# Nanobody mutations against a bacterial DUF5615 domain-containing protein

Target sequence: MRFLADMGISPYTVRFLREQGYDAVHLRELKGQLLTDASILELARTERRILLTHDLDFGELMAASGARLPTVIVFRLRNMRPENVNRYLMGIIDRFGDQLRAGAMVSVTEAQVRIRSLPLSS

Starting nanobody (VHH): QVQLQESGGGLVQPGGSLRLSCAASGFTSSILLMSWVRQAPGEGREWVSYILSIGDVTYYADSVKGRFTIARDNVKNTLYLLMDSLKSDDTAVYYCARLTLGSVARRSVNDADVWGQGTQVTVSS

The predicted pose of the binder on its target:
């Protein structure tokens, strides 16, 4: 299972994932700070990386494109400190690994985790 | 499967110029991250340059910055390396390689997943 984190996710979360044995990359490490959301999705899709983000706009882009990949996890936690993000992320990986591999849109709040199979629209 | 074939190497005098080409064939998806890697006689491999095909992101090693230019033609599926102001230190076999995002993040030349066979560049008077 492989990950790409955009600028809305702390580099500490990428380091944490690497310590857990995952192949994780932060967009900053690619010098991709100015890439558009569409370009970020294409990077994640091509290498089959799960995109980690804070940006709700990825949901609209996934719906508009009808894409089956990449899986996107949008963190909308009130506490976005990396240790809190990491705890929710590990829970999602443990519980939904097969759905994440198959293609899903996941939104995360302290109240709930919502998961929808891709594509989001026909 | 993706196959990479380099061309354009040769013998050139110091201060001269060359254009290397790398033709990509056999791929069934976009190739997003392409690079040039070189290996001088008796030395390890050295990253020269890479290009991310989305967003115009490029990288150059300090040893070639300002002298070399990487470019791509997505219609022809061809990667180029324009080499100007060549020096004897540039003498090497030049490989075209497809990188993963992880190899760029780790700055590891060994993580390329597809390699060309190489083209020789010799800079000598």
């Amino acid at each position: 299972m492989r990950f790409l984190a955009d600028m809305g996710i702390s580099p500490y979360t990428v380091r944490f994932l690497r310590e857990q044995g995952y192949d994780a990359v932060h967009l900053r490490e690619l010098k991709g700070q100015l890439l558009t959301d569409a370009s970020i999705l294409e990077l994640a899709r091509t290498e089959r990386r799960i995109l980690l983000t804070h940006d709700l706009d990825f949901g609209e882009l996934m719906a508009a494109s009808g894409a089956r990949l990449p899986t996107v996890i949008v963190f909308r936690l009130r506490n976005m400190r990396p240790e809190n993000v990491n705890r929710y992320l590990m829970g999602i990986i443990d519980r939904f690994g097969d759905q994440l591999r198959a293609g899903a849109m996941v939104s995360v709040t302290e109240a709930q985790v919502r998961i929808r199979s891709l594509p989001l629209s026909s | 499967q993706v196959q990479l074939q380099e061309s354009g190497g040769g013998l050139v005098q110091p201060g001269g110029s060359l254009r290397l080409s790398c033709a990509a064939s056999g791929f069934t998806s976009s190739i997003l991250l392409m690079s040039w890697v070189r290996q001088a006689p008796g030395e390890g491999r050295e990253w020269v340059s890479y290009i991310l095909s989305i967003g115009d992101v490029t990288y150059y090693a300090d040893s070639v910055k300002g002298r070399f230019t990487i470019a791509r033609d997505n219609v022809k599926n061809t990667l180029y390396l324009l080499m100007d102001s060549l020096k004897s230190d540039d003498t090497a076999v030049y490989y075209c390689a497809r990188l993963t995002l992880g190899s760029v993040a780790r700055r590891s030349v060994n993580d390329a997943d597809v390699w060309g066979q190489g083209t020789q560049v010799t800079v000598s008077s």

The site on this DUF5615 protein was largely helical, with hydrophobic V25, L30, L35 and L43 among charged residues such as E29, K31, E42, E47 and R49. All three CDR loops of the starting binder touched it. Numbering is sequential along each chain, without an antibody scheme. All structures and binding effects here were computed; none were measured.

## L32Y, G55F and L101I

Binder L32 in CDR1 rested on target L43 and T46, and G55 in CDR2 grazed target L35. In CDR3, L101 lay against target L30, L43, E47 and R49, its backbone hydrogen-bonded to E47. The triple mutant ranked lower than the start and was dropped. It could not be placed reliably, leaving the cause unknown.

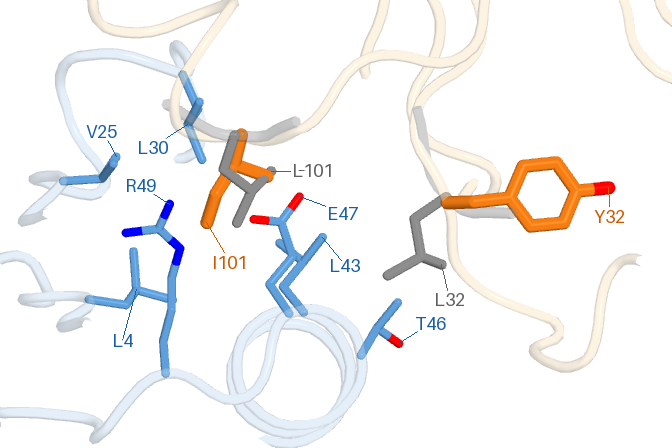
L101I and L32Y near target L30, L43, T46 and E47, with old side chains gray, new ones orange and target residues blue. These views use one predicted model apiece and draw its polar contacts as dashes; only those that persist from model to model count as bonds in the text.

## L101R

Binder L101, between target L30, L43, E47 and R49, became arginine. The predicted loss was large, and the parent sequence stayed. No dependable binding mode emerged; a positive charge probably suited neither the target's leucines nor its R49.

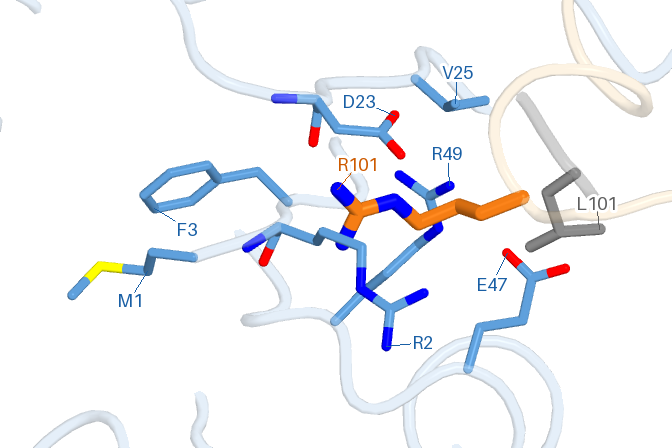
L101R laid onto the parent's pose, near target D23, V25, E47 and R49.

## G102S

G102 in CDR3 only brushed target D23, V25 and R49. Serine gave a predicted gain, and this mutant became the parent sequence. S102 hydrogen-bonded to target D23 and R49, although binder L52 lost its packing on target L43, and binder L101 its bond to target E47. The hydroxyl may have helped, or replacing glycine may simply have steadied the loop.

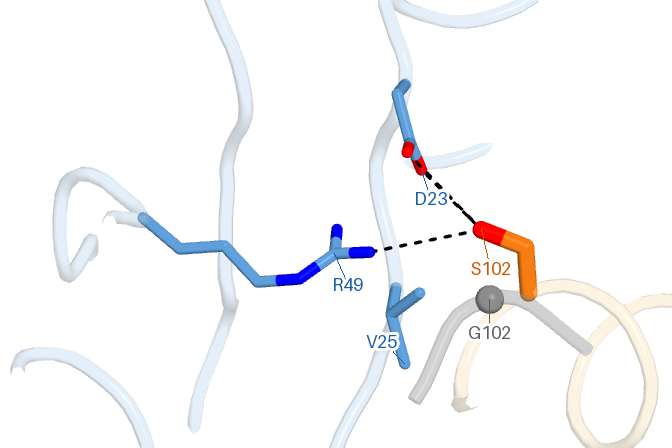
G102S beside target D23, V25 and R49.

## Y50F and V57F

In CDR2, Y50 lightly touched target E29, L30 and K31, while V57 leaned on target K31 and L35. With both changed to phenylalanine, the modelled interaction got much weaker, and the pair was discarded. F50 skimmed only target L30, and F57 met target L30, K31 and G32 but left L35. Either the missing hydroxyl or the added bulk could have been responsible.

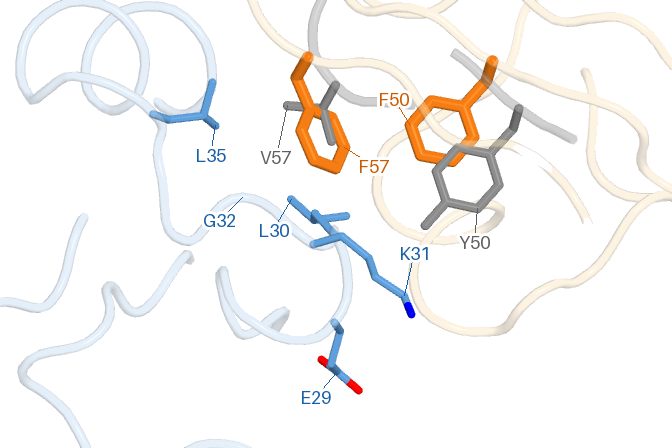
V57F and Y50F near target E29, L30, K31, G32 and L35.

## Y59D

Y59 in CDR2 made marginal contact with target K31. The aspartate mutant ranked higher and was carried forward. D59 packed against that lysine and formed a salt bridge, the likely source of the gain. Binder Y50 also hydrogen-bonded to the backbone of target L30, and binder L52 regained target L43. These changes apparently outweighed some lost packing elsewhere and the approach of binder K65 to the like-charged target K31.

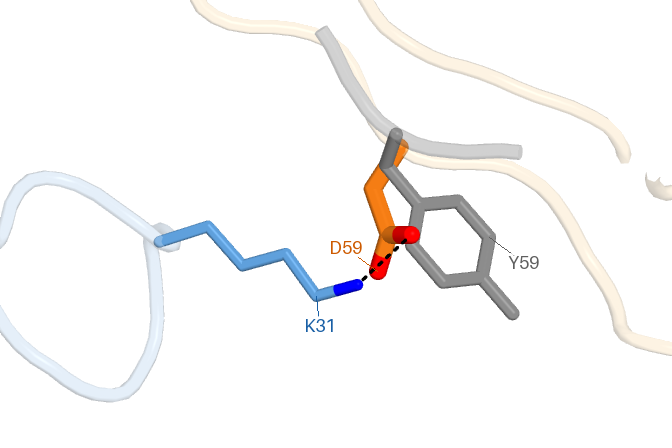
Y59D beside target K31.

## L101Y and V109P

In CDR3, L101 sat among target V25, L30, L43, E47 and R49, whereas V109 had no lasting contact. Together the mutations were expected to help, and both entered the parent sequence. Y101 kept those neighbours, hydrogen-bonded to the backbone of target L43 and restored the backbone bond to target E47. P109 stayed off the target but may have stiffened the loop, so neither mutation could take sole credit.

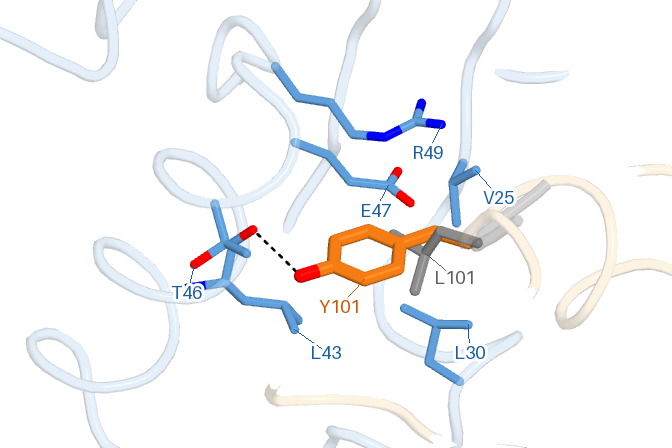
L101Y among target V25, L30, L43, E47 and R49.

## G55S, Y101L and N110D

Binder G55 grazed target L35, Y101 was hydrogen-bonded to target L43 and E47, and N110 in CDR3 had no steady partner. Changing all three brought a predicted loss and was not kept. L101 lacked those bonds and the packing on target L43, while S55 and D110 added no contacts. A looser hold at position 101 was one plausible cause, and losing glycine's backbone freedom at 55 was another.

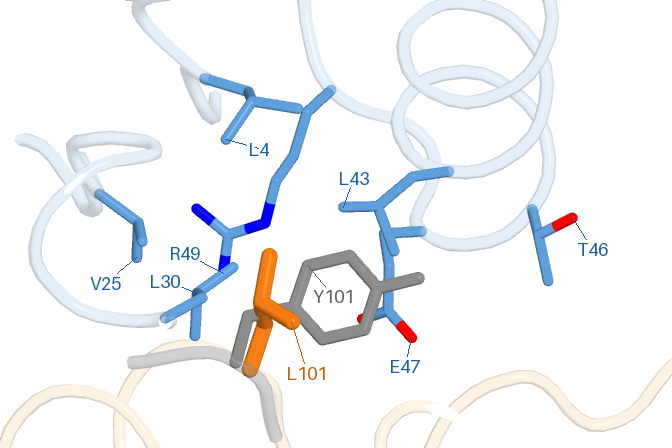
Y101L near target V25, L30, L43, E47 and R49.

## A105R

A105 in CDR3 lay against target E29. The arginine mutant ranked far lower and was set aside, with no reliable placement on the target. Although arginine can pair with glutamate, it may have been too large for the space alanine occupied.

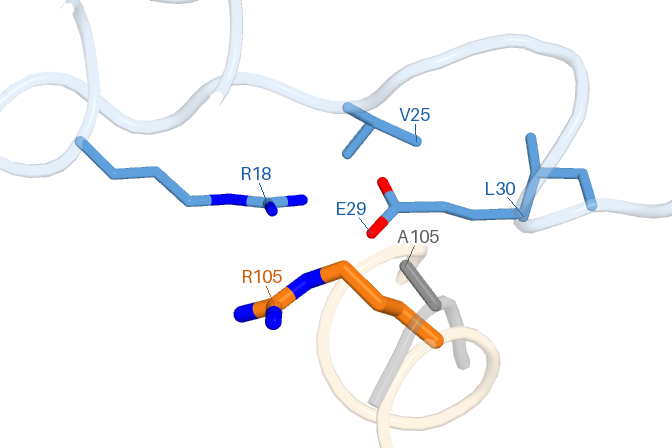
A105R near target R18, V25, E29 and L30.

## D111S

D111 in CDR3 had no persistent target contact. Serine left the ranking essentially unchanged and was not adopted. It too stayed clear of the target, suggesting that this charge mattered little.

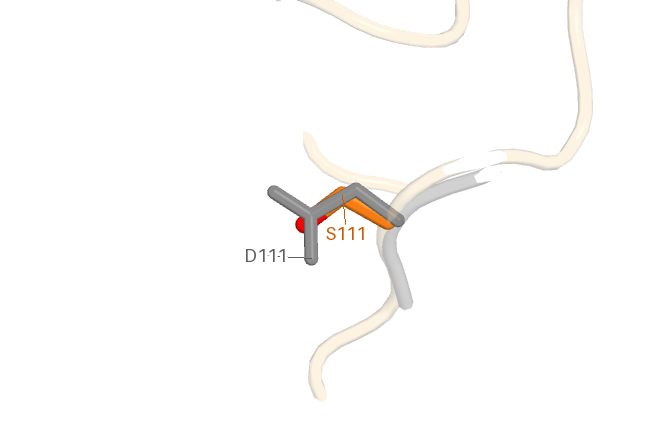
D111S, with no target residue close enough to draw.

## L52F

L52 in CDR2 lightly touched target L30, L35 and L43. Phenylalanine was expected to hurt considerably, so leucine remained. The complex was too uncertain to interpret, but a rigid ring may have fitted poorly between these leucines despite being hydrophobic.

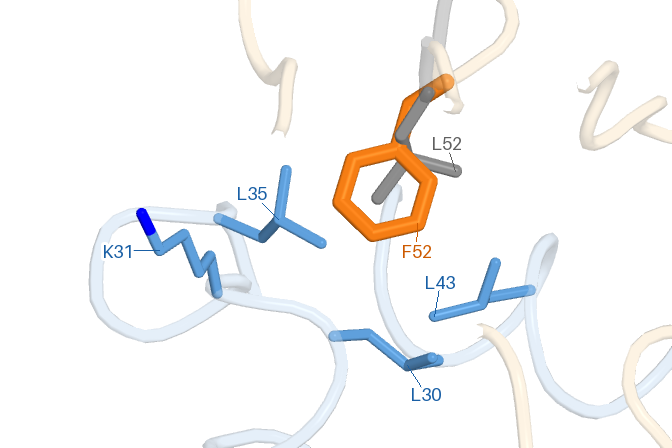
L52F laid onto the parent's pose, near target L30, K31, L35 and L43.

## G55S, Y101L and D111S

Binder G55 bordered target L35, Y101 bonded to target L43 and E47, and D111 lay off the interface. The modelled interaction got weaker in this mutant, and the parent sequence stood. L101 again lost the hydrogen bonds and the packing on target L43. Since D111S alone had been neutral, G55S, Y101L or their combination was the likelier cause.

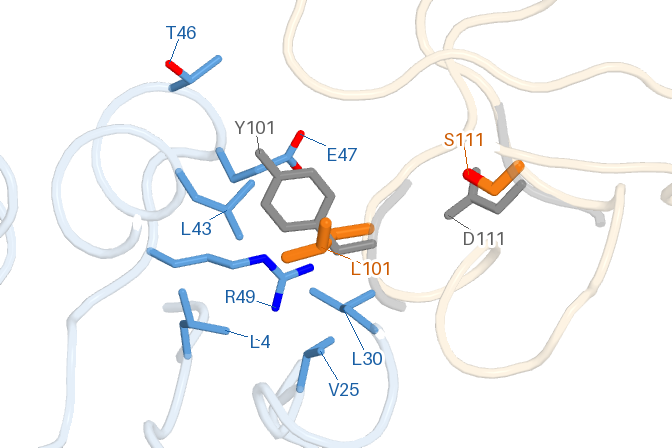
Y101L and D111S, with target V25, L30, L43, E47 and R49.

## N110D

Binder N110, which had no steady target partner, was now mutated alone. There was no clear predicted gain or loss, and asparagine was retained. D110 found no partner either, which further implicated G55S or Y101L in the earlier mutant containing all three.

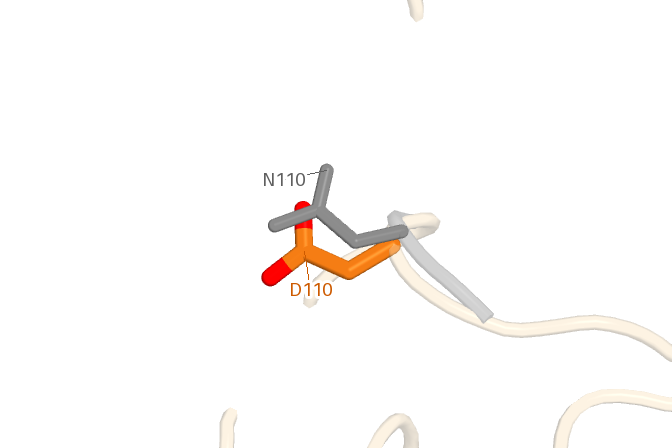
N110D, with no target residue within drawing range.

## R106Q

R106 in CDR3 made no stable contact with the target. The glutamine mutant ranked about level and was not kept. Q106 was equally detached, which probably explained the tolerance.

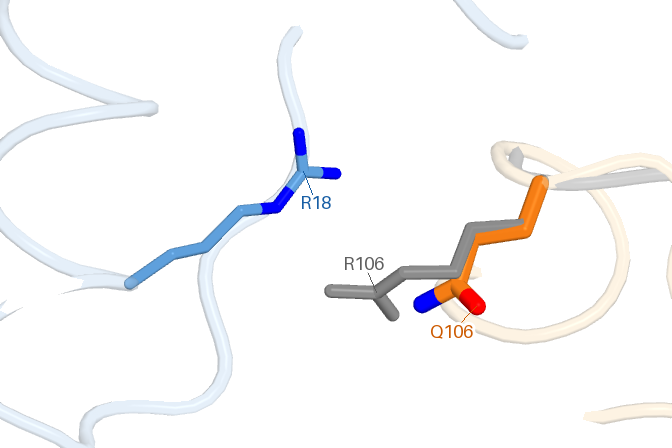
R106Q with target R18.

## S30G, I54V and S102A

S30 in CDR1 skimmed target E42 and T46, and I54 in CDR2 rested on target L35, S39 and L43. Binder S102 by now only brushed target D23, V25 and R49. The modelled interaction was about as strong after these mutations, and the parent sequence stayed. V54 lost target L43, while binder L32 and Y101 picked up target T46, perhaps compensating. Tolerance of A102 suggested that the serine hydroxyl was dispensable here.

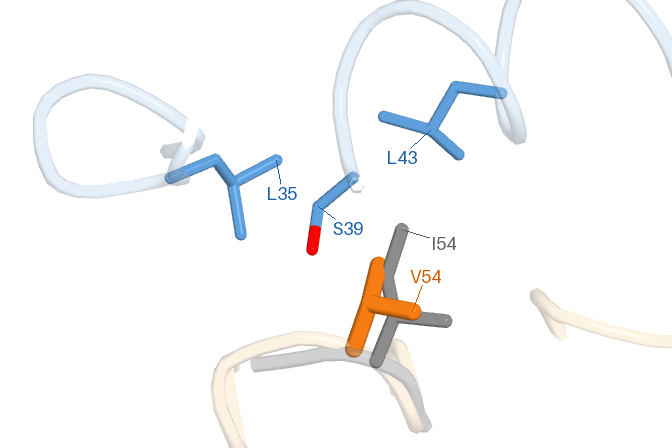
I54V beside target L35, S39 and L43.

## I31L, I54P and Y101L

I31 in CDR1 had no regular contact, binder I54 lay on target L35, S39 and L43, and binder Y101 bonded to target L43 and E47. The combination produced a predicted gain and became the parent sequence.

Binder L31 remained off the target and P54 hardly reached it, but this time L101 kept both the packing on target L43 and the backbone bond to E47. Binder L32, L33 and L52 gained packing on target S39, L30 and L35, respectively. The loops may have settled more favorably, although no single mutation could be credited.

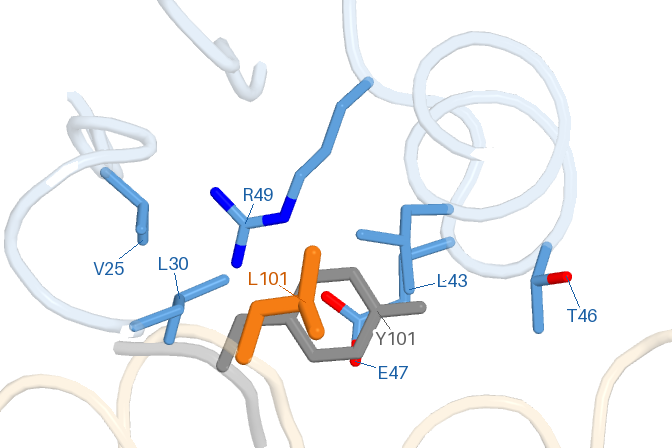
Y101L among target V25, L30, L43, T46, E47 and R49.

## P54I

Binder P54 grazed target L35 and S39. Restoring isoleucine made little predicted difference, so proline stayed. I54 had no steady contact, and the tie suggested that proline was not essential to the preceding gain.

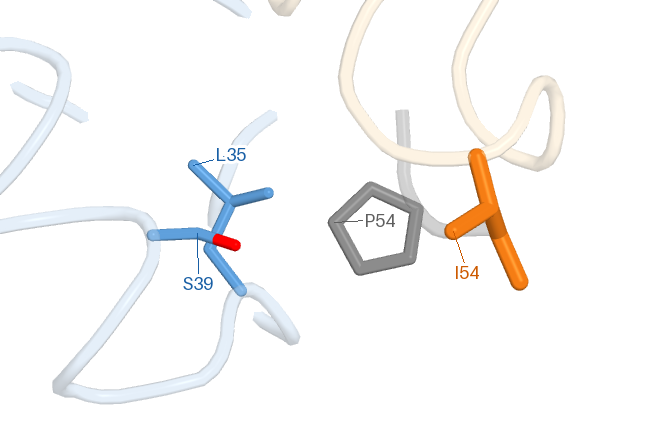
P54I near target L35 and S39.

## L99R

L99 in CDR3 only just reached target E47. Arginine caused a large predicted loss and was rejected. R99 formed no salt bridge with that glutamate, binder L33 and Y50 lost their packing on target L30, and binder L32 traded target S39 for T46. The leucine may have supported the binder's loop arrangement.

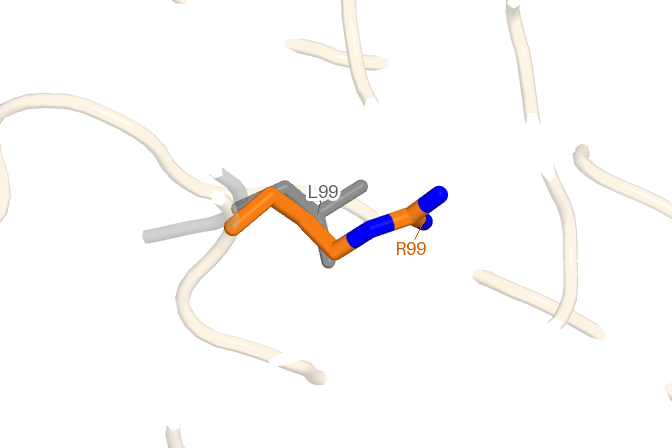
L99R, with no target residue near enough to show.

## S30Q and D59R

The backbone of binder S30 hydrogen-bonded to target E42, and binder D59 paired with target K31. This mutant ranked far lower and was dropped. Q30 lost the hydrogen bond, while R59 put a positive charge beside the lysine. Repulsion was a likely contributor, consistent with the Y59D result, though S30Q could have shared the blame.

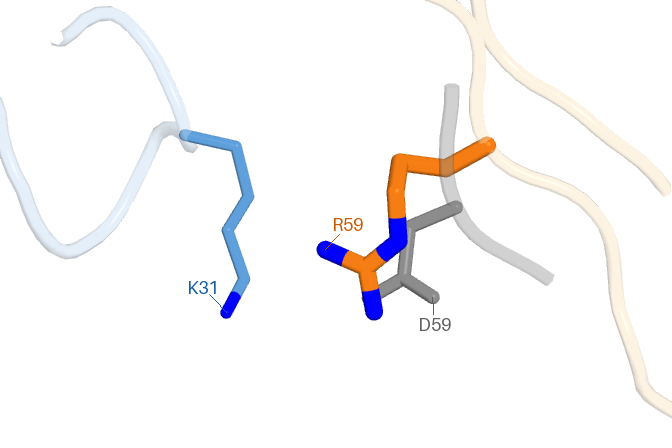
D59R beside target K31.

## The final design

Best sequence: QVQLQESGGGLVQPGGSLRLSCAASGFTSSLLLMSWVRQAPGEGREWVSYILSPGDVTDYADSVKGRFTIARDNVKNTLYLLMDSLKSDDTAVYYCARLTLSSVARRSPNDADVWGQGTQVTVSS

This design carried I31L, I54P, Y59D, G102S and V109P, with position 101 back at leucine. It ranked far higher than the start, and its interface was predicted with confidence.

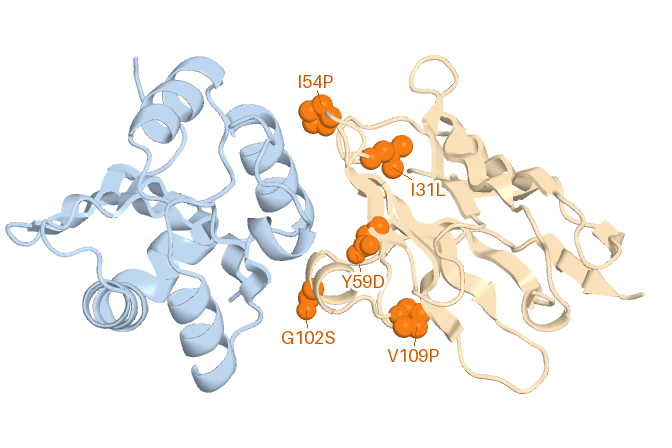
The final complex, with the target pale blue, the binder pale orange and side chains that differ from the start as orange spheres.

## What this target wanted from a binder

The predictions favored hydrophobic cover for target L30, L35 and L43, supplied by binder L32, L33, L52, L101 and V104. Position 101 accepted leucine or tyrosine, and the best designs there combined packing on target L43 with a backbone bond to E47.

Around that core, they favored aspartate at binder 59 opposite target K31, and a small residue such as serine over glycine at 102. Binder Y50 and R107 hydrogen-bonded to the target backbone at L30 and E29, respectively. Binder positions 106, 110 and 111 tolerated the polar swaps tried.

The predictions disfavored arginine at binder 99, 101 and 105, despite nearby target glutamates, and phenylalanine at 52. D59R, Y50F, V57F and replacements of G55 also looked worth avoiding, although each was tested only alongside other mutations.